# Redesigning a Nanobody Against a Vibrio Leucine-Rich Repeat Protein

Target, a leucine-rich repeat protein from Vibrio: MTTHTLEVNDVKFDKETGTILSYEADYRDIEIPSHFDNVEVRTIGRNAFCHNCITNIILPNTLQRLEYGALSMNFITHIVVPESVEFIGEYALYMEDAEI

Starting design, a nanobody numbered sequentially from its first residue: QVQLVESGGGLVQAGDSLTLSCAASGRGFRFYDFGWFRQHPGKEREFVASITGDDRRTYYADSVKGRFTISRDDVKNMVYLQMNSLKPEDTAVYYCAADLGRYGDDPRREYEYWGQGTQVTVSS

Here is the predicted structure of the unmutated complex.
């Protein structure tokens, strides 16, 4: 199992707020680093990783917020939410059951 | 991969009401923003209304405010456009559209998925 640490070009990232706006790559076993270009990753935005077939994701200890649907509709069965996270939006971790 | 099928179009008289329906298929309906757009003969498609997935905020074109209402039913996977006080100027093909809504997105943006359209004709 090879976990890919995301680089800034794997996402759309808002440097002013430290927000990942969307996931732009195809890796399924991923780690979100604590920084992109020396800016802390603080928020995973609305639907940012929605529908990306992700099986594993490691969240950074800089993360403060998971917005609505942030990690939804993937195949994540176990996730560690860092103590730094102070807000988890509705359906942020929602996974629809796979039929197969 | 969302499929959208509009229904409810037809010929009505000015001042009448009509409800358009949009049936959505695919997974994760609650995460999508939905919009209605329309295309008048010989013109480009224009925004009519939208509703967000997260908090169900609604947006309307100025030409339809107070007359049209967009709504969604996340249990039945349906989107509706209630059109009241119809005018001949509302005559158009109406399209249902869907797009995953992300932070900062314009509610009037070009959406990713589109239905085939349904004709609404308002006679004077």

All structures and binding outcomes here are computed by a prediction model; nothing has been measured in the laboratory.

## Leu100→Ile with Gly101→Asp

Problem: In the third binding loop (CDR3), the binder's Leu100 packs against target Cys50 and His51, while the backbone of Gly101 hydrogen-bonds to target Arg46 and Asn47. Leu100→Ile reshapes a greasy side chain; Gly101→Asp adds a negative charge near Arg46. What does the pair do?

Solution: Predicted binding is greatly reduced, so the starting design remains the working design. Ile100 keeps both of Leu100's contacts, and Asp101 even forms a salt bridge with Arg46. However, backbone hydrogen bonds from Arg30 to Tyr68 and from Phe31 to Asn47, both in the first loop (CDR1), disappear. The new charge pairing apparently doesn't make up for that disruption.

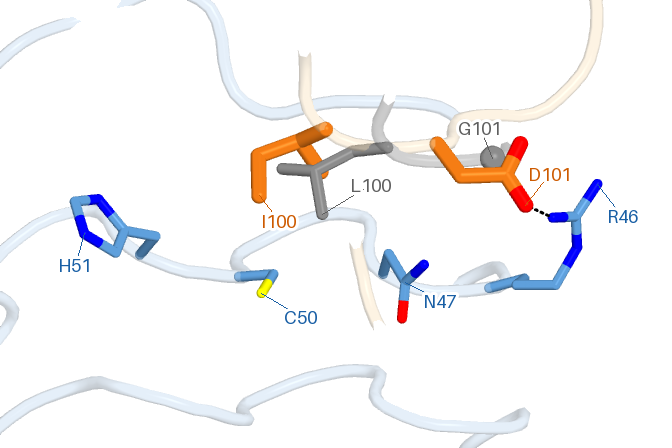
Leu100→Ile and Gly101→Asp near target Arg46, Asn47, Cys50 and His51, with the old side chains gray, the new ones orange and the target's residues blue. In every panel, a dashed line is a polar contact in that particular model; the description keeps to bonds found in a majority of the models.

## Tyr103→Leu

Problem: Further along CDR3, the binder's Tyr103 packs on target Leu21. Tyr103→Leu trades an aromatic ring with a hydroxyl for a smaller, purely greasy side chain. Does the ring matter?

Solution: Predicted binding is essentially unchanged, and the mutation is not carried forward. Leu103 still packs on Leu21, a contact that either greasy side chain can plausibly make.

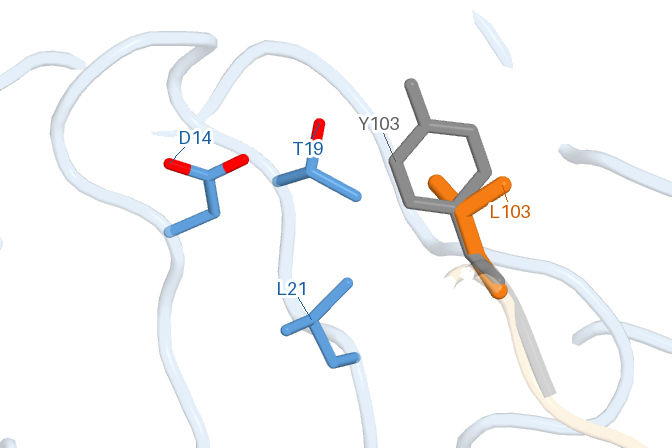
Tyr103→Leu near target Asp14, Thr19 and Leu21.

## Gly53→Ser with Gly101→Asp

Problem: Gly53, in the second loop (CDR2), makes a backbone hydrogen bond to target Tyr68, and Gly101 makes its own to Arg46 and Asn47. Gly53→Ser and Gly101→Asp give both glycines polar side chains. Can the loops accommodate them?

Solution: This variant is a far poorer predicted binder, and the working design stands. The model finds no dependable placement for either new residue, so the contacts can't show which mutation does the harm.

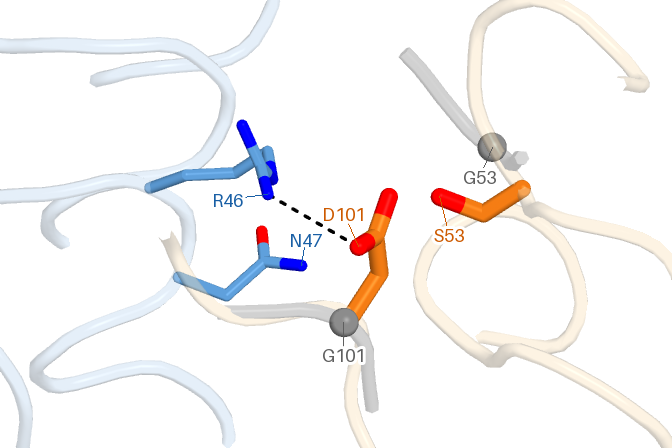
Gly53→Ser and Gly101→Asp, with target Arg46 and Asn47.

## Gly101→Tyr with Arg102→Tyr

Problem: Beside Gly101, the binder's Arg102 packs on target Ser22, and its side chain hydrogen-bonds to the backbone of Asn47. Gly101→Tyr and Arg102→Tyr place two aromatic rings side by side. Do the rings serve this surface?

Solution: The variant ranks far lower. Tyr101 now packs on Ser22 and Tyr102 on Arg46, but the hydrogen bonds these positions made to Arg46 and Asn47 are gone. The likely reason is that ring packing doesn't replace that lost polar bonding. The working design is kept.

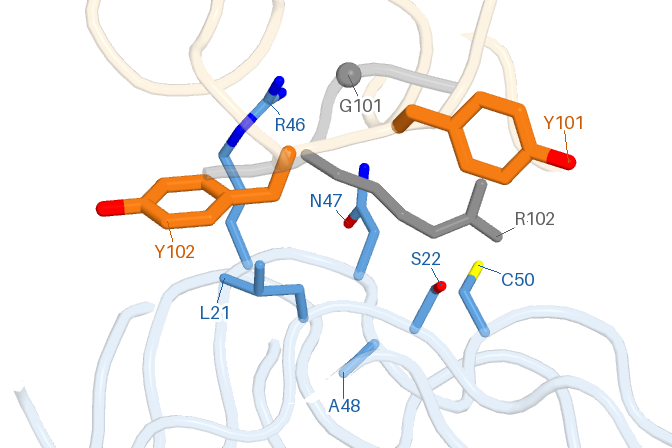
Gly101→Tyr and Arg102→Tyr near target Leu21, Ser22, Arg46, Asn47, Ala48 and Cys50.

## Phe31→Tyr with Gly101→Lys

Problem: In CDR1, the binder's Phe31 is surrounded by target Asn47, Cys50, Tyr68, Gly69, Ser72, Met73, Tyr91 and Tyr94, and its backbone hydrogen-bonds to Asn47. Phe31→Tyr adds a hydroxyl, while Gly101→Lys puts a long, positive side chain by Arg46. How does the complex respond?

Solution: The pair is predicted to destabilize the complex strongly, and it is dropped. Tyr31 keeps its backbone bond but loses packing on Asn47, Tyr68 and Tyr94, touching Asp97 instead. Lys101 sits close to Arg46, where two positive charges would be expected to repel.

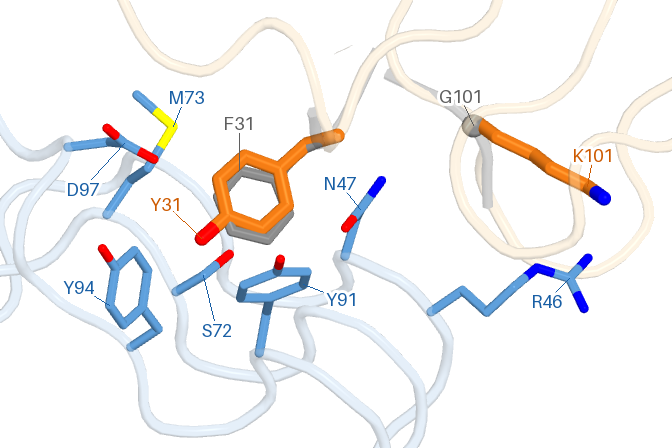
Phe31→Tyr and Gly101→Lys near target Arg46, Asn47, Ser72, Met73, Tyr91, Tyr94 and Asp97.

## Gly101→Asp

Problem: Here Gly101→Asp stands alone, again replacing the glycine whose backbone bonds to target Arg46 and Asn47. What is its effect without a partner?

Solution: By itself, the mutation is expected to reduce affinity sharply, and the working design doesn't change. No dependable placement emerges for Asp101. Any side chain here may crowd a tight spot, and a charge opposite to Arg46's doesn't rescue it.

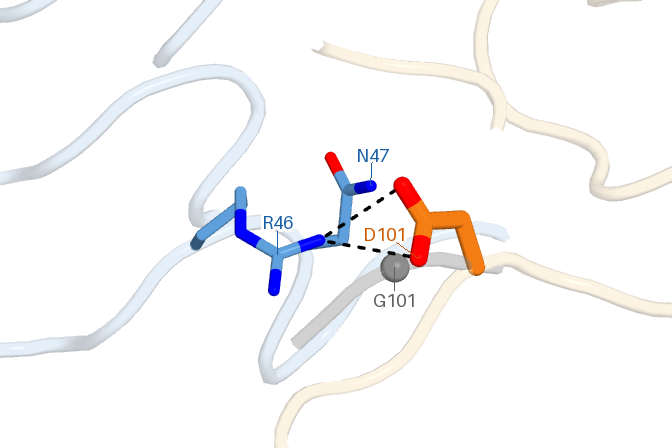
Gly101→Asp, with target Arg46 and Asn47.

## Phe31→Tyr with Leu100→Phe

Problem: Phe31 fills its mostly greasy surroundings, and Leu100 covers target Cys50 and His51. Phe31→Tyr adds a polar group; Leu100→Phe adds an aromatic ring. Is there room for both?

Solution: Predicted binding falls far below that of the working design, which is retained. Neither new side chain is placed reliably, so the contacts offer no explanation. Added bulk is one possibility.

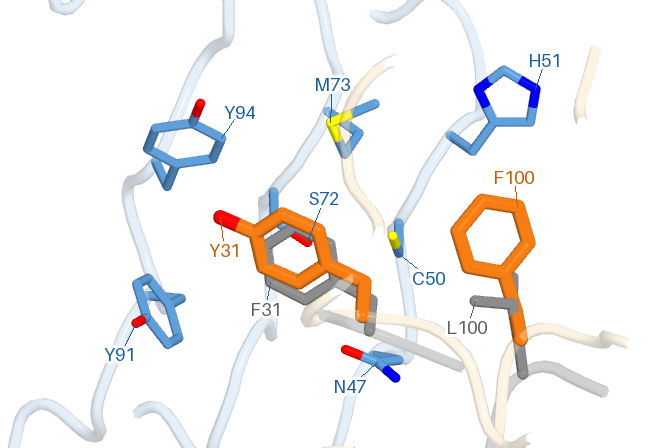
Phe31→Tyr and Leu100→Phe, with target Asn47, Cys50, His51, Ser72, Met73, Tyr91 and Tyr94.

## Phe31→Trp with Asp54→Ala

Problem: Asp54 in CDR2 forms a salt bridge with target Arg46 and packs on Tyr68. Asp54→Ala removes its charge, while Phe31→Trp enlarges the aromatic side chain in CDR1. What becomes of binding?

Solution: This is a much poorer predicted binder and is not adopted. The model gives neither residue a trustworthy position. Losing the negative charge opposite Arg46 is a plausible cost, but the larger ring could be equally to blame.

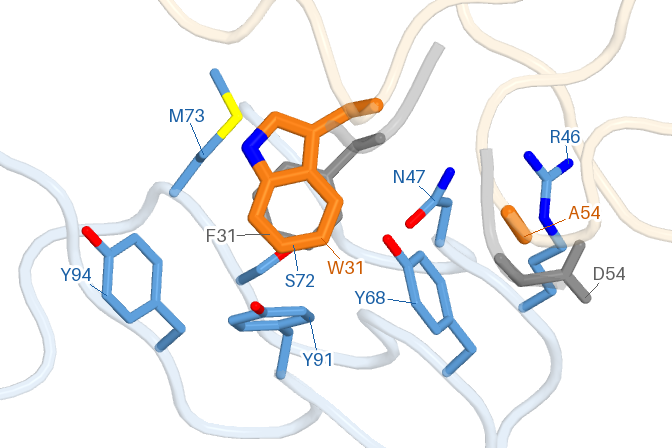
Phe31→Trp and Asp54→Ala, with target Arg46, Asn47, Tyr68, Ser72, Met73, Tyr91 and Tyr94.

## Gly53→Arg with Leu100→Asp

Problem: Gly53 offers its backbone to target Tyr68, and Leu100 offers a greasy surface to Cys50 and His51. Gly53→Arg and Leu100→Asp make both positions charged. Does the target welcome them?

Solution: The variant ranks far lower, leaving the working design in place. Neither charged residue has a reliable modelled position. Asp100 probably gives up Leu100's greasy packing, though the share owed to Arg53 is unknown.

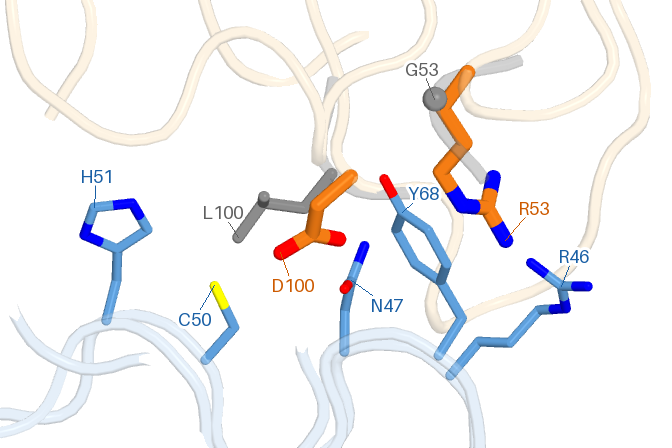
Gly53→Arg and Leu100→Asp, with target Arg46, Asn47, Cys50, His51 and Tyr68.

## Arg30→Tyr with Tyr32→Trp

Problem: The binder's Arg30 packs on target Tyr91, hydrogen-bonds to Tyr94 and makes a backbone hydrogen bond to Tyr68. Nearby, Tyr32 packs on His51. Arg30→Tyr removes a positive charge; Tyr32→Trp enlarges a ring. Does CDR1 tolerate the pair?

Solution: Predicted binding is greatly reduced, and the pair is set aside. With no dependable placement for either residue, the cause stays open; losing arginine's charge and reach may contribute.

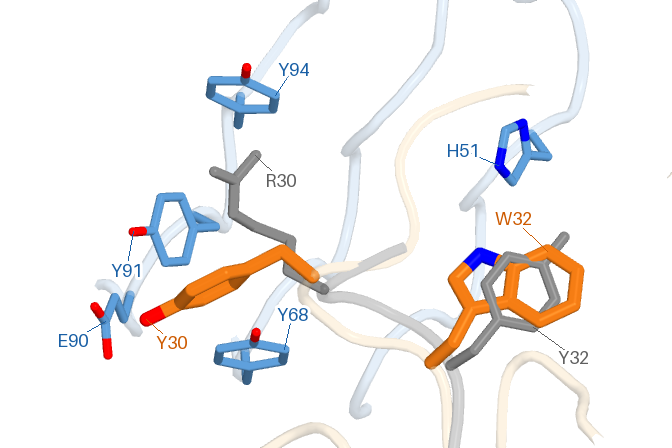
Arg30→Tyr and Tyr32→Trp, laid onto the earlier design's pose, with target His51, Tyr68, Glu90, Tyr91 and Tyr94.

## Leu100→Ile with Tyr103→Asp

Problem: Leu100 packs on target Cys50 and His51, and Tyr103 on Leu21. Leu100→Ile keeps the greasy character, while Tyr103→Asp swaps a ring for a negative charge. What does this combination do?

Solution: Predicted binding is improved, and both mutations enter the working design. Asp103 forms a salt bridge with Arg46 and hydrogen-bonds to its backbone. Ile100 packs on Asn47 and Cys50. Gly53 loses its backbone bond to Tyr68, yet the variant still ranks higher. Opposite charges at Arg46 are a likely contributor, though the two mutations are not separated.

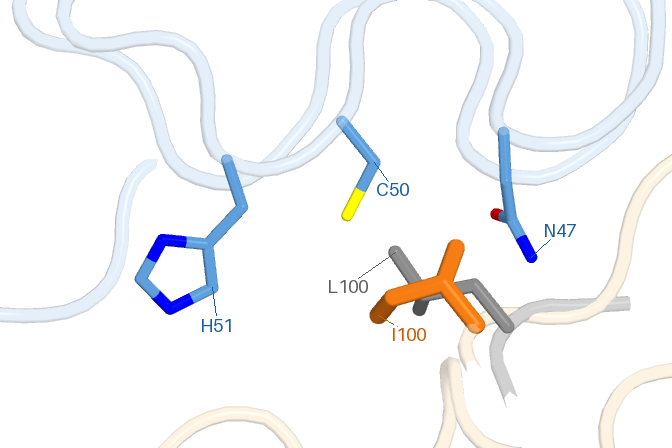
Leu100→Ile near target Asn47, Cys50 and His51.

## Phe31→Arg with Asp54→Ser

Problem: Phe31 still fills its pocket of greasy and aromatic target residues, and Asp54 still pairs with target Arg46. Phe31→Arg brings in a positive charge; Asp54→Ser takes away a negative one. Can the interface adapt?

Solution: The pair is predicted to destabilize the complex badly, so it is not carried forward. Neither residue is placed with any certainty. A charged side chain suits a largely greasy pocket poorly, and Ser54 cannot form a salt bridge, so either change could hurt.

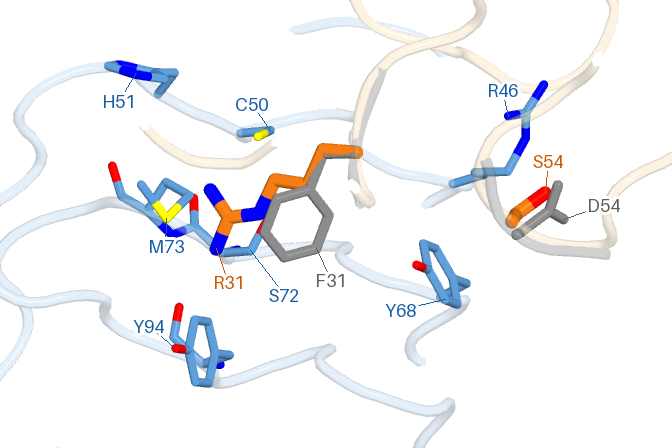
Phe31→Arg and Asp54→Ser, laid onto the earlier design's pose, with target Arg46, Cys50, His51, Tyr68, Ser72, Met73 and Tyr94.

## Arg102→Lys

Problem: Arg102 now packs on target Ser22 and Asn47, makes a backbone hydrogen bond to Arg46, and reaches the backbone of Asn47 with its side chain. Arg102→Lys keeps the positive charge in a slimmer form. Does the shape of the charged group matter?

Solution: This single mutation is expected to enhance affinity, and it joins the working design. Lys102 gives up the side-chain bond to Asn47's backbone, but hydrogen-bonds to Ser22 and adds packing on Ala48. The slimmer side chain may simply fit better among these small residues.

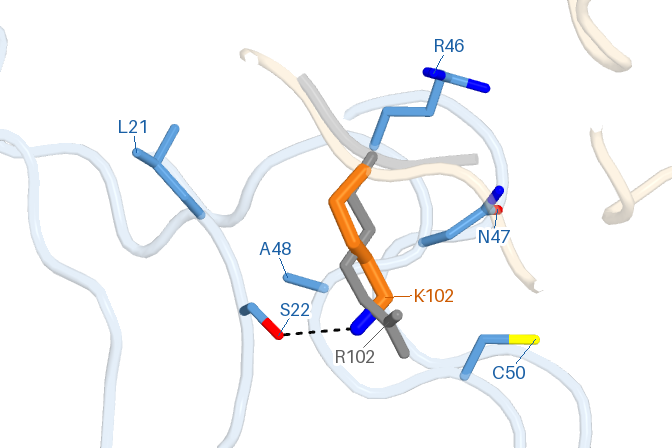
Arg102→Lys near target Leu21, Ser22, Arg46, Asn47, Ala48 and Cys50.

## Tyr32→His with Arg56→Gly

Problem: In the current working design, neither Tyr32 in CDR1 nor Arg56 in CDR2 holds a steady contact with the target. Tyr32→His shrinks a ring, and Arg56→Gly deletes a charged side chain. Can such positions affect binding?

Solution: The variant is a better predicted binder and becomes the working design. His32 and Gly56 also lack steady contacts. Arg30 gains packing on Tyr94, while Arg27 loses packing on Glu96. These small shifts don't clearly explain the gain, nor do they show which mutation matters.

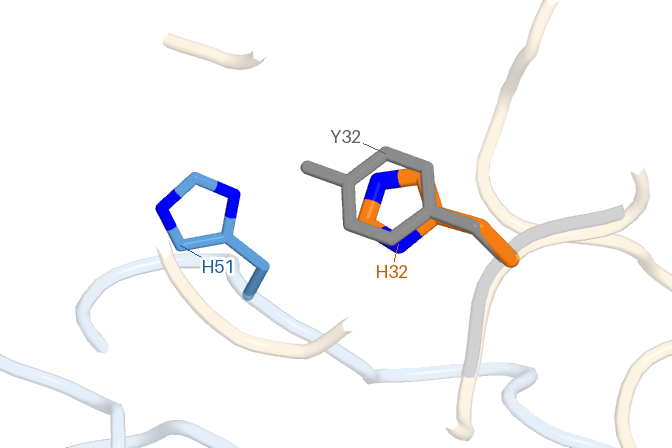
Tyr32→His near target His51.

## Ile100→Leu with Lys102→Gln

Problem: Ile100 packs on target Asn47, Cys50 and His51. Lys102 hydrogen-bonds to Ser22, packs on Ser22, Asn47 and Ala48, and makes a backbone bond to Arg46. Ile100→Leu restores the original residue, and Lys102→Gln removes a charge. How does the pair rank?

Solution: It ranks lower, and the working design is kept. Leu100 packs only on Cys50. Gln102 bonds to Asn47's backbone but loses the bonds to Ser22 and Arg46. The thinner set of contacts fits the poorer prediction, without dividing the blame.

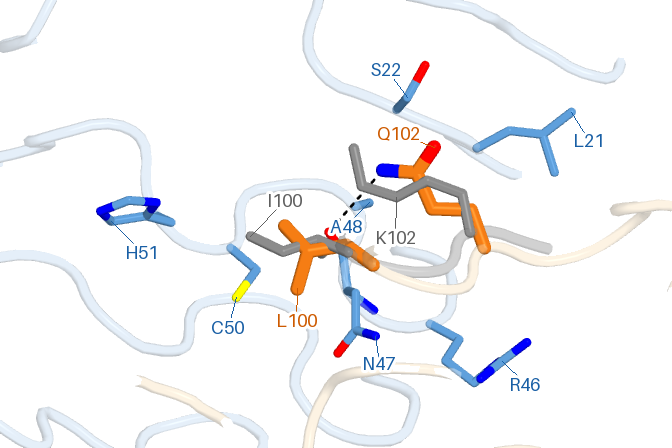
Ile100→Leu and Lys102→Gln near target Leu21, Ser22, Arg46, Asn47, Ala48, Cys50 and His51.

## Arg30→Glu with Asp54→Gln

Problem: Arg30 packs on target Tyr91 and Tyr94, hydrogen-bonds to Tyr94, and makes a backbone bond to Tyr68. Asp54 forms its salt bridge with Arg46. Arg30→Glu reverses a charge; Asp54→Gln neutralizes one. What follows?

Solution: Predicted binding is reduced, and neither mutation is adopted. Glu30 keeps only the backbone bond, and Gln54 packs on Tyr68 without touching Arg46. The lost salt bridge is a likely part of the cost, alongside Arg30's lost contacts.

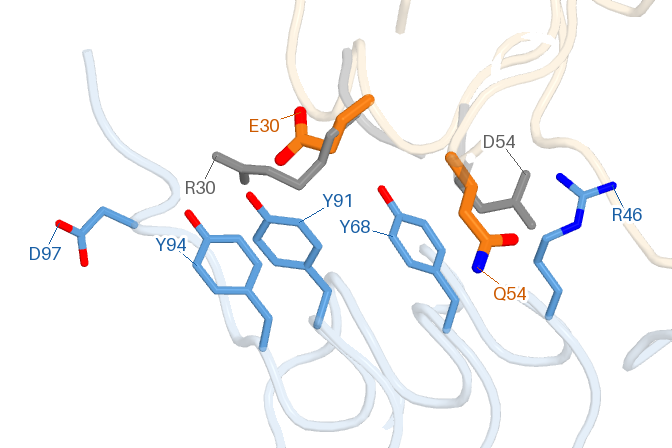
Arg30→Glu and Asp54→Gln near target Arg46, Tyr68, Tyr91, Tyr94 and Asp97.

## Phe31→His

Problem: Phe31 retains its broad packing and its backbone bond to target Asn47. Phe31→His, on its own, substitutes a smaller, more polar ring. Can hydrogen bonding stand in for greasy contact?

Solution: The mutation is expected to reduce affinity, and it is not kept. His31 gains side-chain hydrogen bonds to Asn47 and Ser72, but no longer packs on Tyr68, Gly69, Tyr91 or Tyr94. The new polar bonds probably don't repay the lost packing.

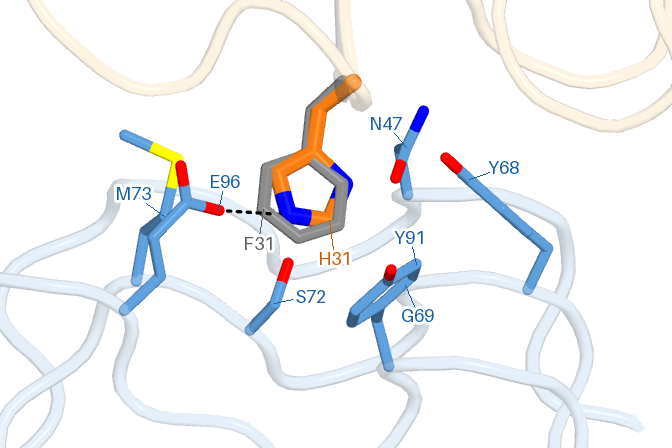
Phe31→His near target Asn47, Tyr68, Gly69, Ser72, Met73, Tyr91 and Glu96.

## The Final Design

The best design overall is the one reached with Tyr32→His and Arg56→Gly, which also carries Leu100→Ile, Arg102→Lys and Tyr103→Asp. It is predicted to bind far better than the starting design.

Final design: QVQLVESGGGLVQAGDSLTLSCAASGRGFRFHDFGWFRQHPGKEREFVASITGDDGRTYYADSVKGRFTISRDDVKNMVYLQMNSLKPEDTAVYYCAADIGKDGDDPRREYEYWGQGTQVTVSS

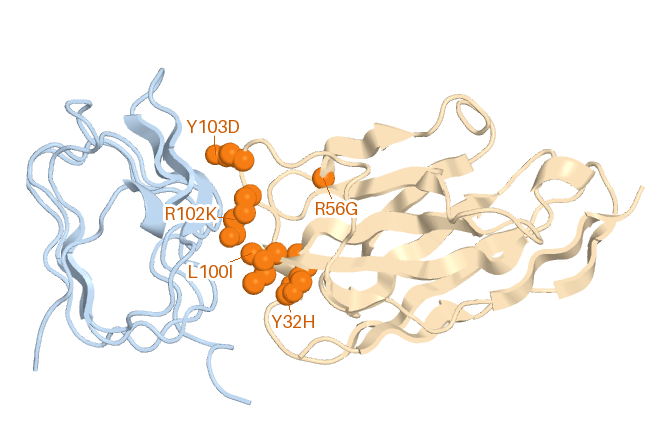
The whole final complex, with the target pale blue, the binder pale orange and the side chains that differ from the start shown as orange spheres.

## What This Target Wants From a Binder

The predictions favor negative charge around target Arg46. Asp33, Asp54 and Asp103 all form salt bridges with it in the final model. Every replacement of Asp54 ranks lower, though always alongside another mutation, and Asp33 is never varied.

Position 31 favors phenylalanine, whose ring packs among Asn47, Cys50, Tyr68, Met73, Tyr91 and Tyr94. Histidine is poorer on its own; tyrosine, tryptophan and arginine fail only in pairs, so their individual costs are uncertain. Arginine at position 30 also looks worth keeping, with the same caution.

In CDR3, position 101 favors glycine: aspartate alone is very damaging, and the variants with tyrosine or lysine there also fail. Position 102 favors lysine over arginine. Position 100 seems to suit a compact greasy residue, with isoleucine in the best design, but its effect is never isolated.

The main things to avoid are side chains at Gly101, extra positive charge beside Arg46, and polar or charged replacements for Phe31. Positions 32 and 56 remain open, since their paired improvement has no clear explanation in the contacts.